# Exploring substitutions in a minibinder for tasselseed-2

The target is sex determination protein tasselseed-2.

Target sequence: MADDAGRGSSAAAAKKGRLEGKIALITGGASGLGKATAHEFIQEGASVVIADVNSALGVETAQELGPQAHFVHCDVTVEESVAAAVDATVAKHGRLDVMFNNAGIVGALSGTSEVASLDLGQFDRVMSVNVRGTLAGIKHAMRVMAPAGSGSILCMASISGLLGGLGTYPYAVSKLAVAGLVKTAAAELSRHGVRINCISPHAVPTPLVLEQFSQLYPGADQAQLAAIIGGLGELKGATCEAVDVAKAAVYLASDDAKYVSGQNLVVDGGFTTYKNMNMPPRKPQGQE

Starting binder sequence: SAFQRLMIKAKAYLSLVGGENQNSSSDNKLIKAVKNLVKELIREYREGKIEITEEEKKELKELLKQYLGDDYKEVFDEFLS

The predicted pose of the binder on its target:
């Protein structure tokens, strides 16, 4: 929609998207929040390379998203794979403007919620994807963005990285670490004109979250699981949807956020911000 | 290994080839990059600096064929000879 301020009337120019001409690489881009973000980036004028270990789904998703989307195979647990995905993006498009480190896993629920019986193999697996994979993405995006003197790096965190008790030990610790990576890297990256931020969403009924909840509620179908997830929120009349997270990513990737770096943008409807006290009701005087 | 690193790079580059703008200038650069990687690998193999098993040759052939179709022979034939 055209800006109201001072535009001509005839054939009003189509409003340029907030990401016009930008080249984005999104890990975990074949499904869930990564796919939703790729879609919103394209609607805003970006060209997107979706990176994923699932090649069949990645090809399908790139075809669905249209000519501004392409797929690259990438296993974020293999540093050379991350480096190759970044290099291939630059070889194809000549630049990299946005790196969104969105790939992540929840891991198994069994052996991950009680510390005395914690399966450290599961912990290592989750950390290798969510933390080491994110750091590899930061490293190799910075390698190409620093010479260019510009760039925006995004990392997917979670409200599980804000409050204890919202997730399993491996997942929650991994998302705490992602926020820590962002703060740590921001100090160095700002000297090179590169911004880095993370996003901490409320649970959204993506494949990753639905799989987690299916283990908690055996026999529930996907619509029932989505309803359960939606009911956990604090903000009446709204639920957190993939597009809400994707639009946060658009903002942080865009030049509108040129002075935003090192931050954790929480998209949770206030879920982690306050605690309501349930005061006993006051009885009318003289009746009891 | 050098073979494993080549396979990772080739898979990334080749998976990016195509889409709606097939045979674009950028796709030709990606294919050329893969050809150069394979040429360098073959050179090191012939010089005895690395070993490549018959199973690894088959793996590379299948990767190239998957993404390039019959054109894989332009890239792979030097290795077979």
């Amino acid at each position: 929609m055209a800006d109201d301020a001072g535009r001509g009337s005839s054939a009003a120019a189509a409003k340029k998207g907030r990401l016009e001409g930008k080249i984005a690489l999104i890990t975990g881009g074949a499904s869930g929040l990564g796919k939703a973000t790729a879609h919103e980036f394209i609607q805003e004028g970006a060209s997107v390379v979706i990176a994923d270990v699932n090649s069949a789904l990645g090809v399908e998703t790139a075809q669905e998203l249209g000519p501004q989307a392409h797929f690259v195979h990438c296993d974020v647990t293999v540093e050379e794979s991350v480096a190759a995905a970044v290099d291939a993006t630059v070889a194809k498009h000549g630049r990299l403007d946005v790196m969104f480190n969105n790939a992540g896993i929840v891991g198994a629920l069994s052996g991950t919620s009680e510390v005395a019986s914690l399966d450290l193999g599961q912990f290592d697996r989750v950390m290798s994807v969510n933390v080491r994979g994110t750091l590899a993405g930061i490293k190799h995006a910075m390698r190409v963005m620093a010479p260019a003197g510009s760039g925006s790096i995004l990392c997917m965190a979670s409200i599980s990285g804000l409050l204890g008790g919202l997730g399993t030990y491996p997942y929650a610790v991994s998302k705490l670490a992602v926020a820590g990576l962002v703060k740590t890297a921001a100090a160095e990256l700002s000297r090179h004109g590169v911004r880095i931020n993370c996003i901490s969403p409320h649970a959204v009924p993506t494949p990753l979250v639905l799989e987690q909840f299916s283990q908690l509620y055996p026999g529930a179908d996907q619509a029932q699981l989505a309803a359960i997830i939606g009911g956990l929120g604090e903000l009446k009349g709204a639920t957190c949807e993939a597009v809400d997270v994707a639009k946060a990513a658009v903002y942080l990737a865009s030049d509108d956020a040129k002075y935003v770096s090192g931050q954790n943008l929480v998209v949770d409807g206030g879920f982690t911000t306050y605690k309501n006290m349930n005061m006993p009701p006051r009885k009318p005087q003289g009746q009891e | 290994s050098a073979f494993q690193r080549l396979m990772i790079k080739a898979k990334a580059y080749l998976s990016l080839v195509g889409g709606e703008n097939q045979n674009s200038s950028s796709d030709n650069k990606l294919i050329k990059a893969v050809k150069n990687l394979v040429k360098e690998l073959i050179r090191e193999y012939r010089e005895g600096k690395i070993e490549i098993t018959e199973e690894e040759k088959k793996e590379l052939k299948e990767l190239l064929k998957q993404y390039l179709g019959d054109d894989y022979k332009e890239v792979f034939d030097e290795f077979l000879s």

All structures and binding effects described here are computed, and none has been measured.

## 1. Positions 11 and 29

What happens with arginine in place of both binder Lys11, which rests against the target's His73, and binder Lys29, which grazes the target's Ala91?

The mutant comes out ahead in the prediction and becomes the template, the design on which further substitutions are made. Arg11 has no lasting contact, but Arg29 hydrogen-bonds to the target backbone at Ala91 and Lys92. Binder Leu16 gains a backbone hydrogen bond to Lys92 while leaving target Val49, and binder Tyr13 reaches Ala91. Binder Ser15 shifts its hydrogen bond from target His73 to Phe71, where its packing loosens.

Arginine suits the exposed carbonyls at the end of a target helix, which may explain the gain, though neither substitution is tested alone.

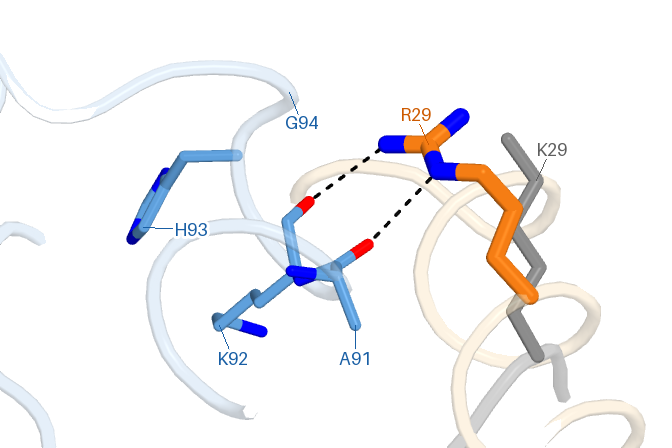
Arginine (orange) in place of binder Lys29 (gray), with target Ala91, Lys92, His93 and Gly94 in blue. The close-ups each come from a single predicted structure, whose polar contacts are dashed; only those that persist from model to model count as bonds in the text.

## 2. Positions 5 and 30

Binder Arg5 lies against target Glu80, and binder Leu30 against target Ala91 and Lys92. How does the design fare with proline in place of Arg5 and tyrosine in place of Leu30?

It falls far behind in the prediction, with no reliable placement on the target, so the template stays. Proline may distort the first helix, or tyrosine may be too bulky for leucine's spot.

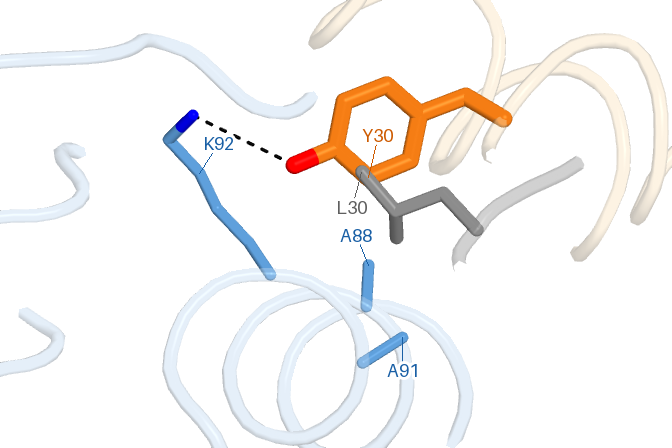
Tyrosine in place of binder Leu30, with target Ala88, Ala91 and Lys92.

## 3. Positions 13 and 21

Binder Tyr13 covers target Asp87, Ala88 and Ala91, while Asn21, in a binder loop, has no regular partner. What comes of histidine in place of Tyr13 and aspartate in place of Asn21?

This pair comes out ahead in the prediction, and both substitutions join the template. His13 keeps Asp87 and Ala88 but lets go of Ala91. Asp21 meets target His70 and forms a salt bridge with target Lys92. The new charge pair is a plausible reason, although the smaller ring at 13 may also help.

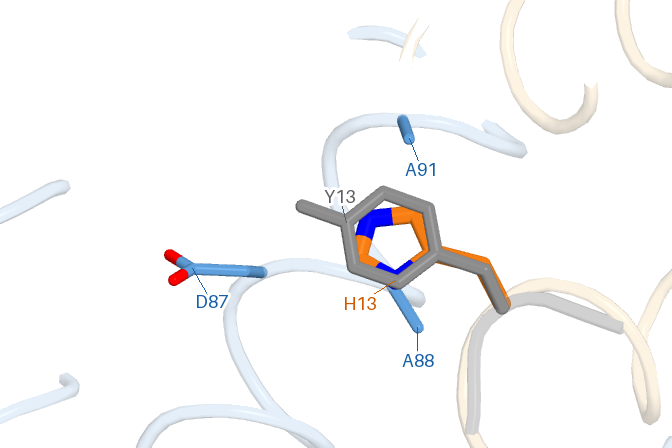
Histidine in place of binder Tyr13, with target Asp87, Ala88 and Ala91.

## 4. Positions 8 and 30

What about arginine in place of binder Ile8, which sits on target Glu80 and Ser81, with glutamine in place of binder Leu30, which sits on target Ala91 and Lys92?

The prediction puts this mutant far behind and cannot settle on a bound arrangement. The template is unchanged. Both substitutions trade a compact hydrophobic side chain for a flexible polar one, so lost packing at either site is a likely cause.

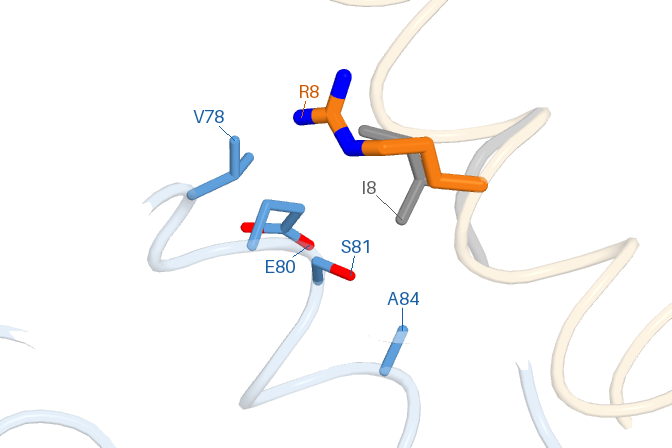
Arginine in place of binder Ile8, overlaid on the earlier design's pose, with target Val78, Glu80, Ser81 and Ala84.

## 5. Positions 13 and 16

In the binder's first helix, His13 touches target Asp87 and Ala88, and Leu16 nestles against target Ala88 and Lys92, with a backbone hydrogen bond to the latter. What follows from serine in place of His13 and phenylalanine in place of Leu16?

The mutant comes out far behind in the prediction and is dropped. There is no trustworthy complex to inspect, but serine may be too small to cover the target helix, and phenylalanine too large for the space leucine fills.

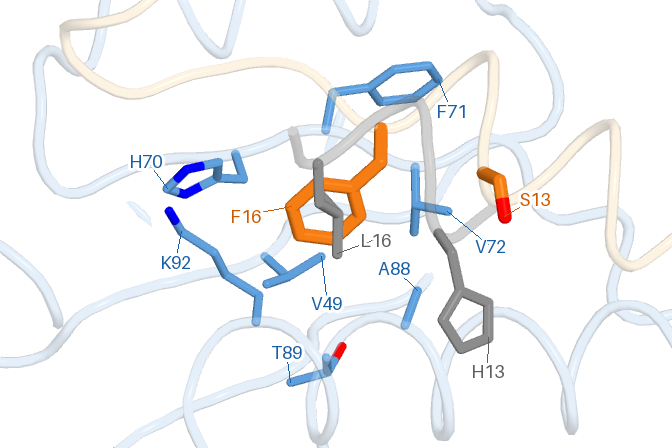
Phenylalanine in place of binder Leu16 and serine in place of His13, with target residues including Val49, His70, Ala88 and Lys92.

## 6. Positions 37, 38 and 71

Binder Leu37 and Val38, in the second helix, and Asp71, in the fourth, make no lasting contact with the target. Does anything change with glutamate in place of Leu37, isoleucine in place of Val38 and asparagine in place of Asp71?

The result is about level in the prediction, and the template stays. The new residues also remain off the interface. Binder Ser26 gains a hydrogen bond to the backbone of target Lys92 and binder Asp21 slips off target His70, shifts that may be minor or may cancel.

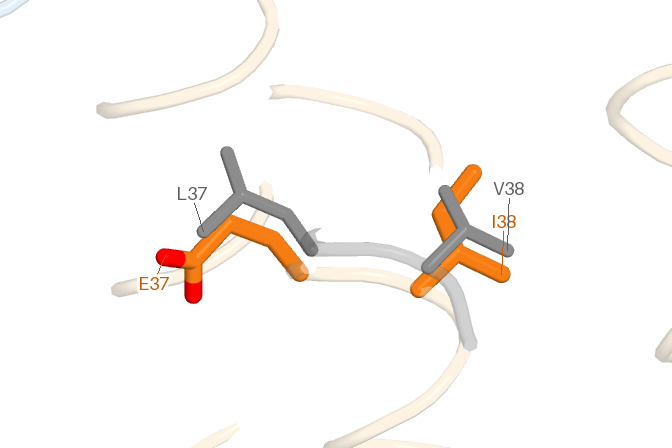
Glutamate in place of binder Leu37 and isoleucine in place of Val38, with no target residue near enough to show.

## 7. Positions 9 and 29

Binder Lys9 leans on target Ala84, and binder Arg29 bonds to the target backbone at Ala91 and Lys92. What if the two trade identities, with arginine in place of Lys9 and lysine in place of Arg29?

The mutant roughly ties with the template in the prediction and is not kept. Arg9 retains Ala84, lies along target Glu80 and forms salt bridges with Glu80 and Asp87. Lys29 loses the hydrogen bonds and only brushes Ala91. A gain at one site may be offsetting a loss at the other.

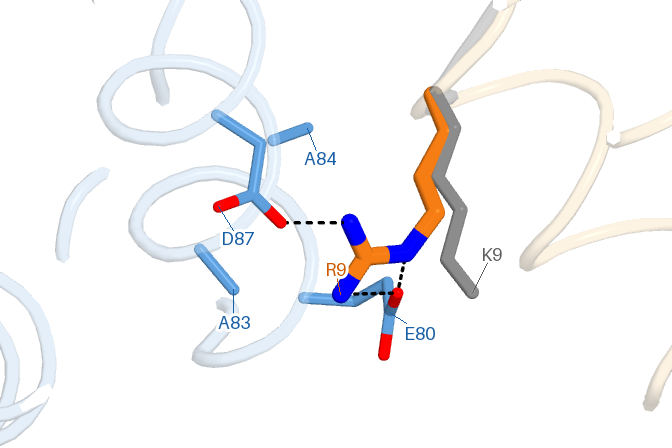
Arginine in place of binder Lys9, with target Glu80, Ala83, Ala84 and Asp87.

## 8. Positions 5, 13 and 19

Binder Arg5 contacts target Glu80, binder His13 contacts target Asp87 and Ala88, and Gly19 in the binder loop skims target His70. Where does a mutant land with asparagine in place of Arg5, methionine in place of His13 and leucine in place of Gly19?

It lands behind in the prediction, leaving the template as it is. Met13 keeps histidine's partners, but Asn5 hardly reaches Glu80 and Leu19 finds no stable contact. Binder Leu16 regains target Val49. However, binder Glu20 leaves target Pro67, and binder Asp21 loses both His70 and its salt bridge with target Lys92. Replacing the flexible glycine may reshape the loop, though the other substitutions could share the blame.

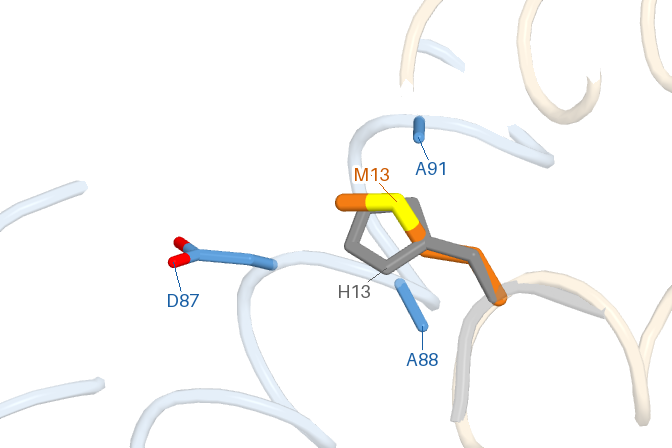
Methionine in place of binder His13, with target Asp87, Ala88 and Ala91.

## 9. Positions 9, 29, 37 and 56

Binder Lys9 touches target Ala84 and binder Arg29 holds the backbone of target Ala91 and Lys92, while binder Leu37 and Glu56 are off the interface. What is the effect of tyrosine in place of Lys9, glycine in place of Arg29, histidine in place of Leu37 and asparagine in place of Glu56?

Together they come out far behind in the prediction, and none is kept. Tyr9 only grazes target Ala84 and Asp87, and the other new residues hold no contact. The binder loop loses its packing against target Pro67 and His70. New contacts with target Val49, Ala88 and Lys92 do not make up the difference. Glycine is a reasonable suspect, since it removes arginine's hydrogen bonds and tends to destabilize helices, but its effect is not isolated.

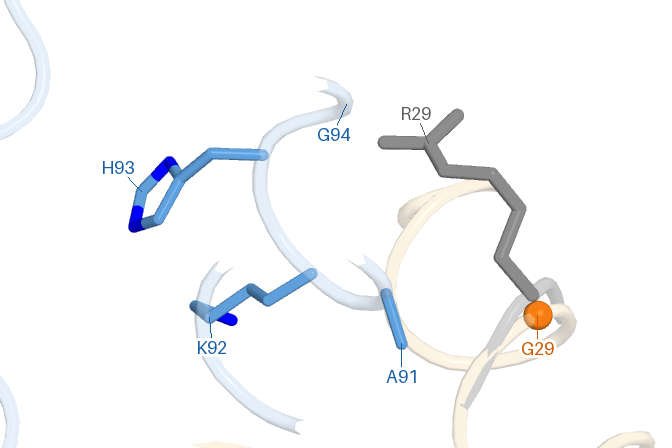
Glycine in place of binder Arg29, with target Ala91, Lys92, His93 and Gly94.

## 10. Positions 9, 27 and 79

Binder Lys9 still rests on target Ala84, whereas binder Asp27 and Phe79 have no consistent target partner. How does the template respond to arginine in place of Lys9, tyrosine in place of Asp27 and leucine in place of Phe79?

The mutant moves ahead in the prediction and becomes the template. Arg9 again adds salt bridges with target Glu80 and Asp87, while Tyr27 and Leu79 stay off the interface. At target Lys92, binder Glu20 takes over the salt bridge from Asp21, and binder Ser26 gains a hydrogen bond to the backbone. The loop releases target Pro67 and His70.

Arginine's broad, positively charged tip plausibly suits the acidic patch, and this time Arg29 is retained. The other substitutions could also contribute indirectly.

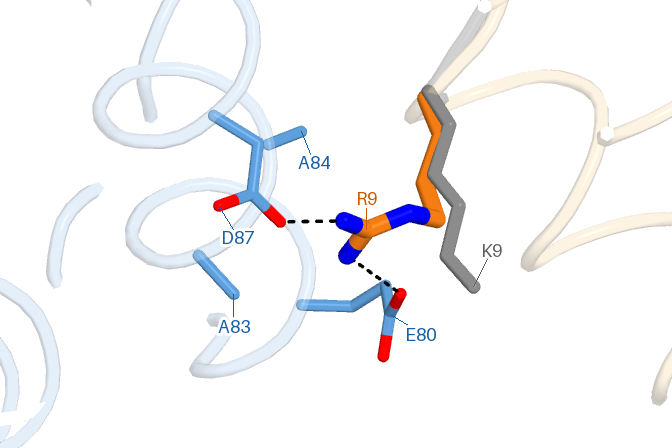
Arginine in place of binder Lys9, beside target Glu80, Ala83, Ala84 and Asp87.

## 11. Positions 15, 31, 76 and 80

Binder Ser15 just reaches target Phe71 and Val72, and binder Ile31, Phe76 and Leu80 have no lasting target contacts. What happens with methionine in place of Ser15, valine in place of Ile31, tryptophan in place of Phe76 and phenylalanine in place of Leu80?

The prediction places this mutant ahead, and all four substitutions enter the template. Met15 lies along the target strand at Phe71, Val72 and His73, and binder Leu16 recovers target Val49. The other new residues remain away from the target. Fuller coverage of the strand is a tempting explanation, but changes in the binder's own packing could matter too.

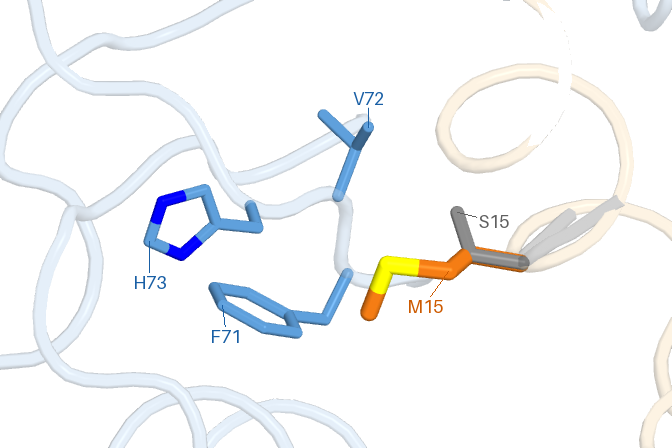
Methionine in place of binder Ser15, with target Phe71, Val72 and His73.

## 12. Positions 15 and 56

Binder Met15 now spans target Phe71 to His73, and Glu56, in the binder's third helix, is off the interface. What results from serine in place of Met15 and asparagine in place of Glu56?

The mutant comes out about even in the prediction, so the template stays. Ser15 makes only glancing contact with the strand, binder Leu16 loses target Val49, and Asn56 gains no partner. Unless Asn56 hides a loss, methionine's extra packing counts for little, which suggests that the previous gain owes something to positions 31, 76 or 80.

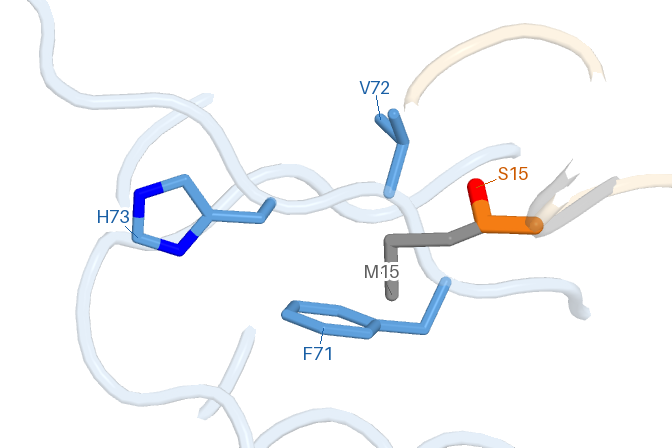
Serine in place of binder Met15, with target Phe71, Val72 and His73.

## 13. Positions 41, 52 and 56

The binder's Leu41 in the second helix, Ile52 in a loop and Glu56 all lack stable target contacts. How do phenylalanine in place of Leu41, phenylalanine in place of Ile52 and asparagine in place of Glu56 fare?

They finish far behind in the prediction, with no dependable docking, and are discarded. The old residues' target contacts offer no explanation. The added rings might crowd the binder's interior and disturb its fold.

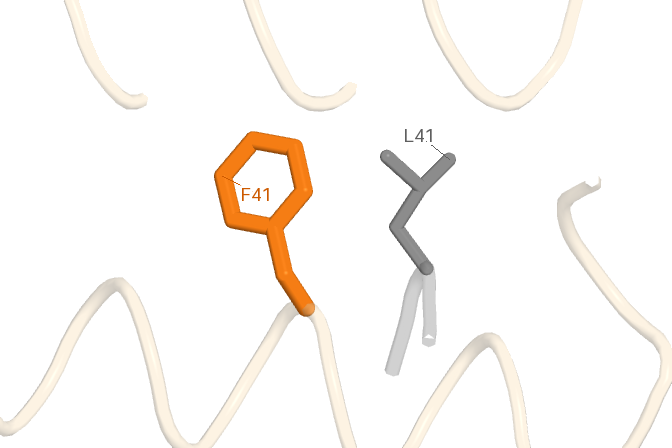
Phenylalanine in place of binder Leu41, with no target residue near enough to show.

## 14. Positions 10 and 38

Neither Ala10 in the binder's first helix nor Val38 in its second engages the target. What about valine in place of Ala10 and isoleucine in place of Val38?

Mutant and template are about level in the prediction, and the template is retained. Neither new residue picks up a target contact, and the fold seems to tolerate these modest increases in size.

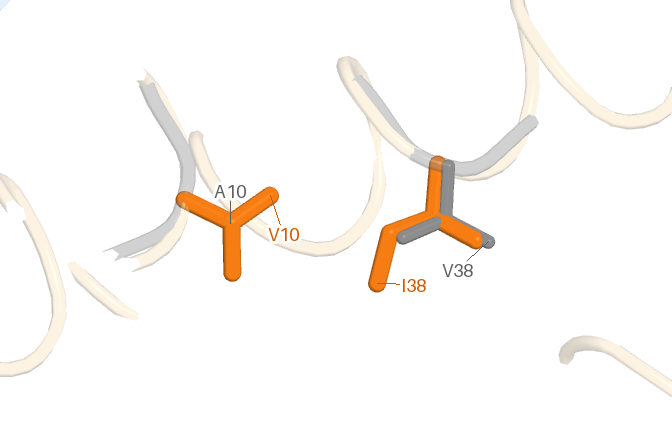
Valine in place of binder Ala10 and isoleucine in place of Val38, with no target residue close enough to draw.

## 15. Positions 13 and 29

Binder His13 sits on target Asp87 and Ala88, and binder Arg29 bonds to the backbone of target Ala91 and Lys92. What if the starting residues return, with tyrosine in place of His13 and lysine in place of Arg29?

This mutant comes out behind in the prediction and is set aside. Tyr13 adds contact with Ala91, while Lys29 merely skims it and loses the hydrogen bonds. That loss is a likely cause and fits the seventh mutant, where Arg9 may have compensated, but tyrosine could carry a cost as well.

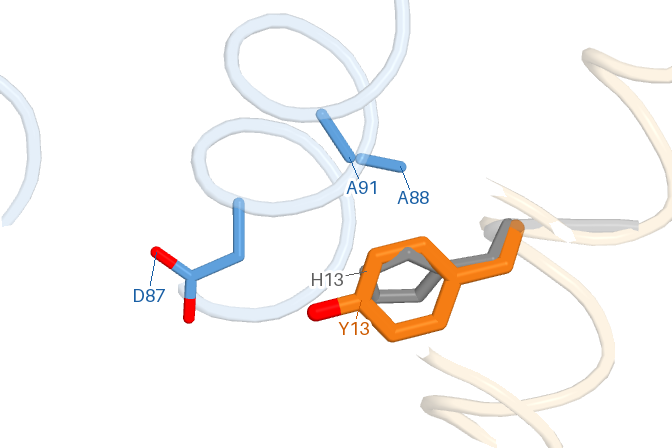
Tyrosine in place of binder His13, with target Asp87, Ala88 and Ala91.

## 16. Positions 41 and 71

Binder Leu41 and Asp71 both lie outside the interface. What comes of phenylalanine in place of Leu41 and asparagine in place of Asp71?

The prediction has the mutant roughly level, and the template stands. Neither new residue engages the target. Since Phe41 is tolerated here and Asn56 in the twelfth mutant, the thirteenth mutant's large drop probably traces to Phe52, alone or in combination.

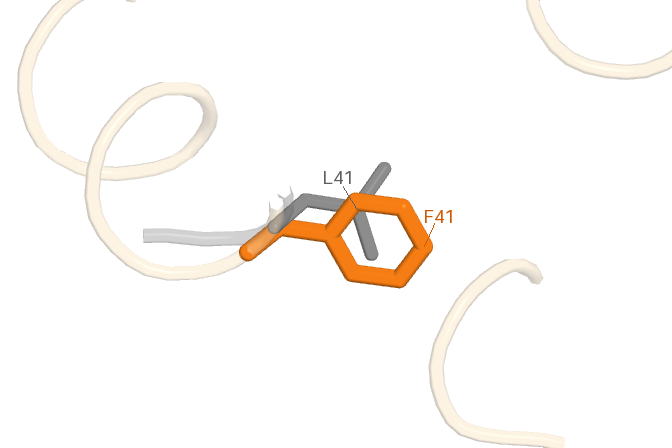
Phenylalanine in place of binder Leu41, with no target residue within drawing range.

## The final design and what the target asks for

The best design overall is the eleventh mutant, which comes out far ahead of the start in the prediction and has a confidently modelled interface. It carries Arg9, Arg11, His13, Met15, Asp21, Tyr27, Arg29, Val31, Trp76, Leu79 and Phe80.

Final binder sequence: SAFQRLMIRARAHLMLVGGEDQNSSSYNRLVKAVKNLVKELIREYREGKIEITEEEKKELKELLKQYLGDDYKEVWDELFS

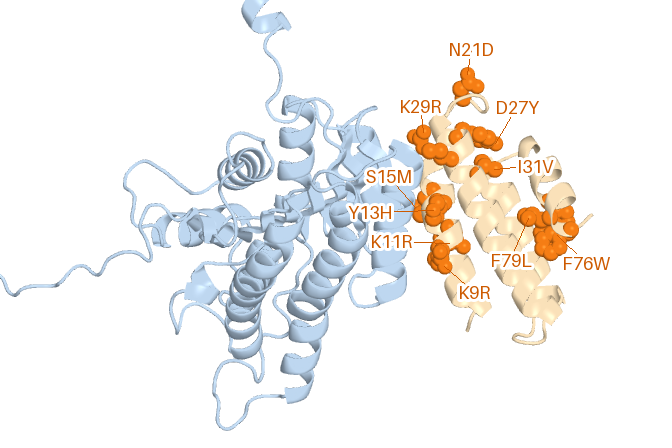
The whole final complex, with the target pale blue, the binder pale orange and side chains that differ from the start as orange spheres.

The predictions favor a binder whose first helix lies along the target helix running from Glu80 to Lys92. At the acidic end, they favor long, positive side chains: binder Arg5 rests on Glu80, and binder Arg9 forms a salt bridge with it. Compact hydrophobic residues supply the packing, with binder Ile8 on target Glu80 and Ser81, binder Ala12 on target Ala84, binder Leu16 on target Val49, Ala88 and Lys92, and binder Leu30 on target Ala91 and Lys92. Binder His13 covers target Asp87 and Ala88, while position 15 appears to accept methionine or serine.

Around target Lys92, the predictions favor an acidic binder loop residue, here Glu20, to pair with the charge, and hydrogen-bond donors, here Ser26 and Arg29, to meet the target backbone.

The substitutions to avoid are less certain, because each comes in combination with others. The predictions disfavor mutants with proline at binder position 5, polar or bulky replacements at 8, 16 and 30, leucine at 19, glycine at 29, or an aromatic ring at 52, even though that last position lies away from the interface.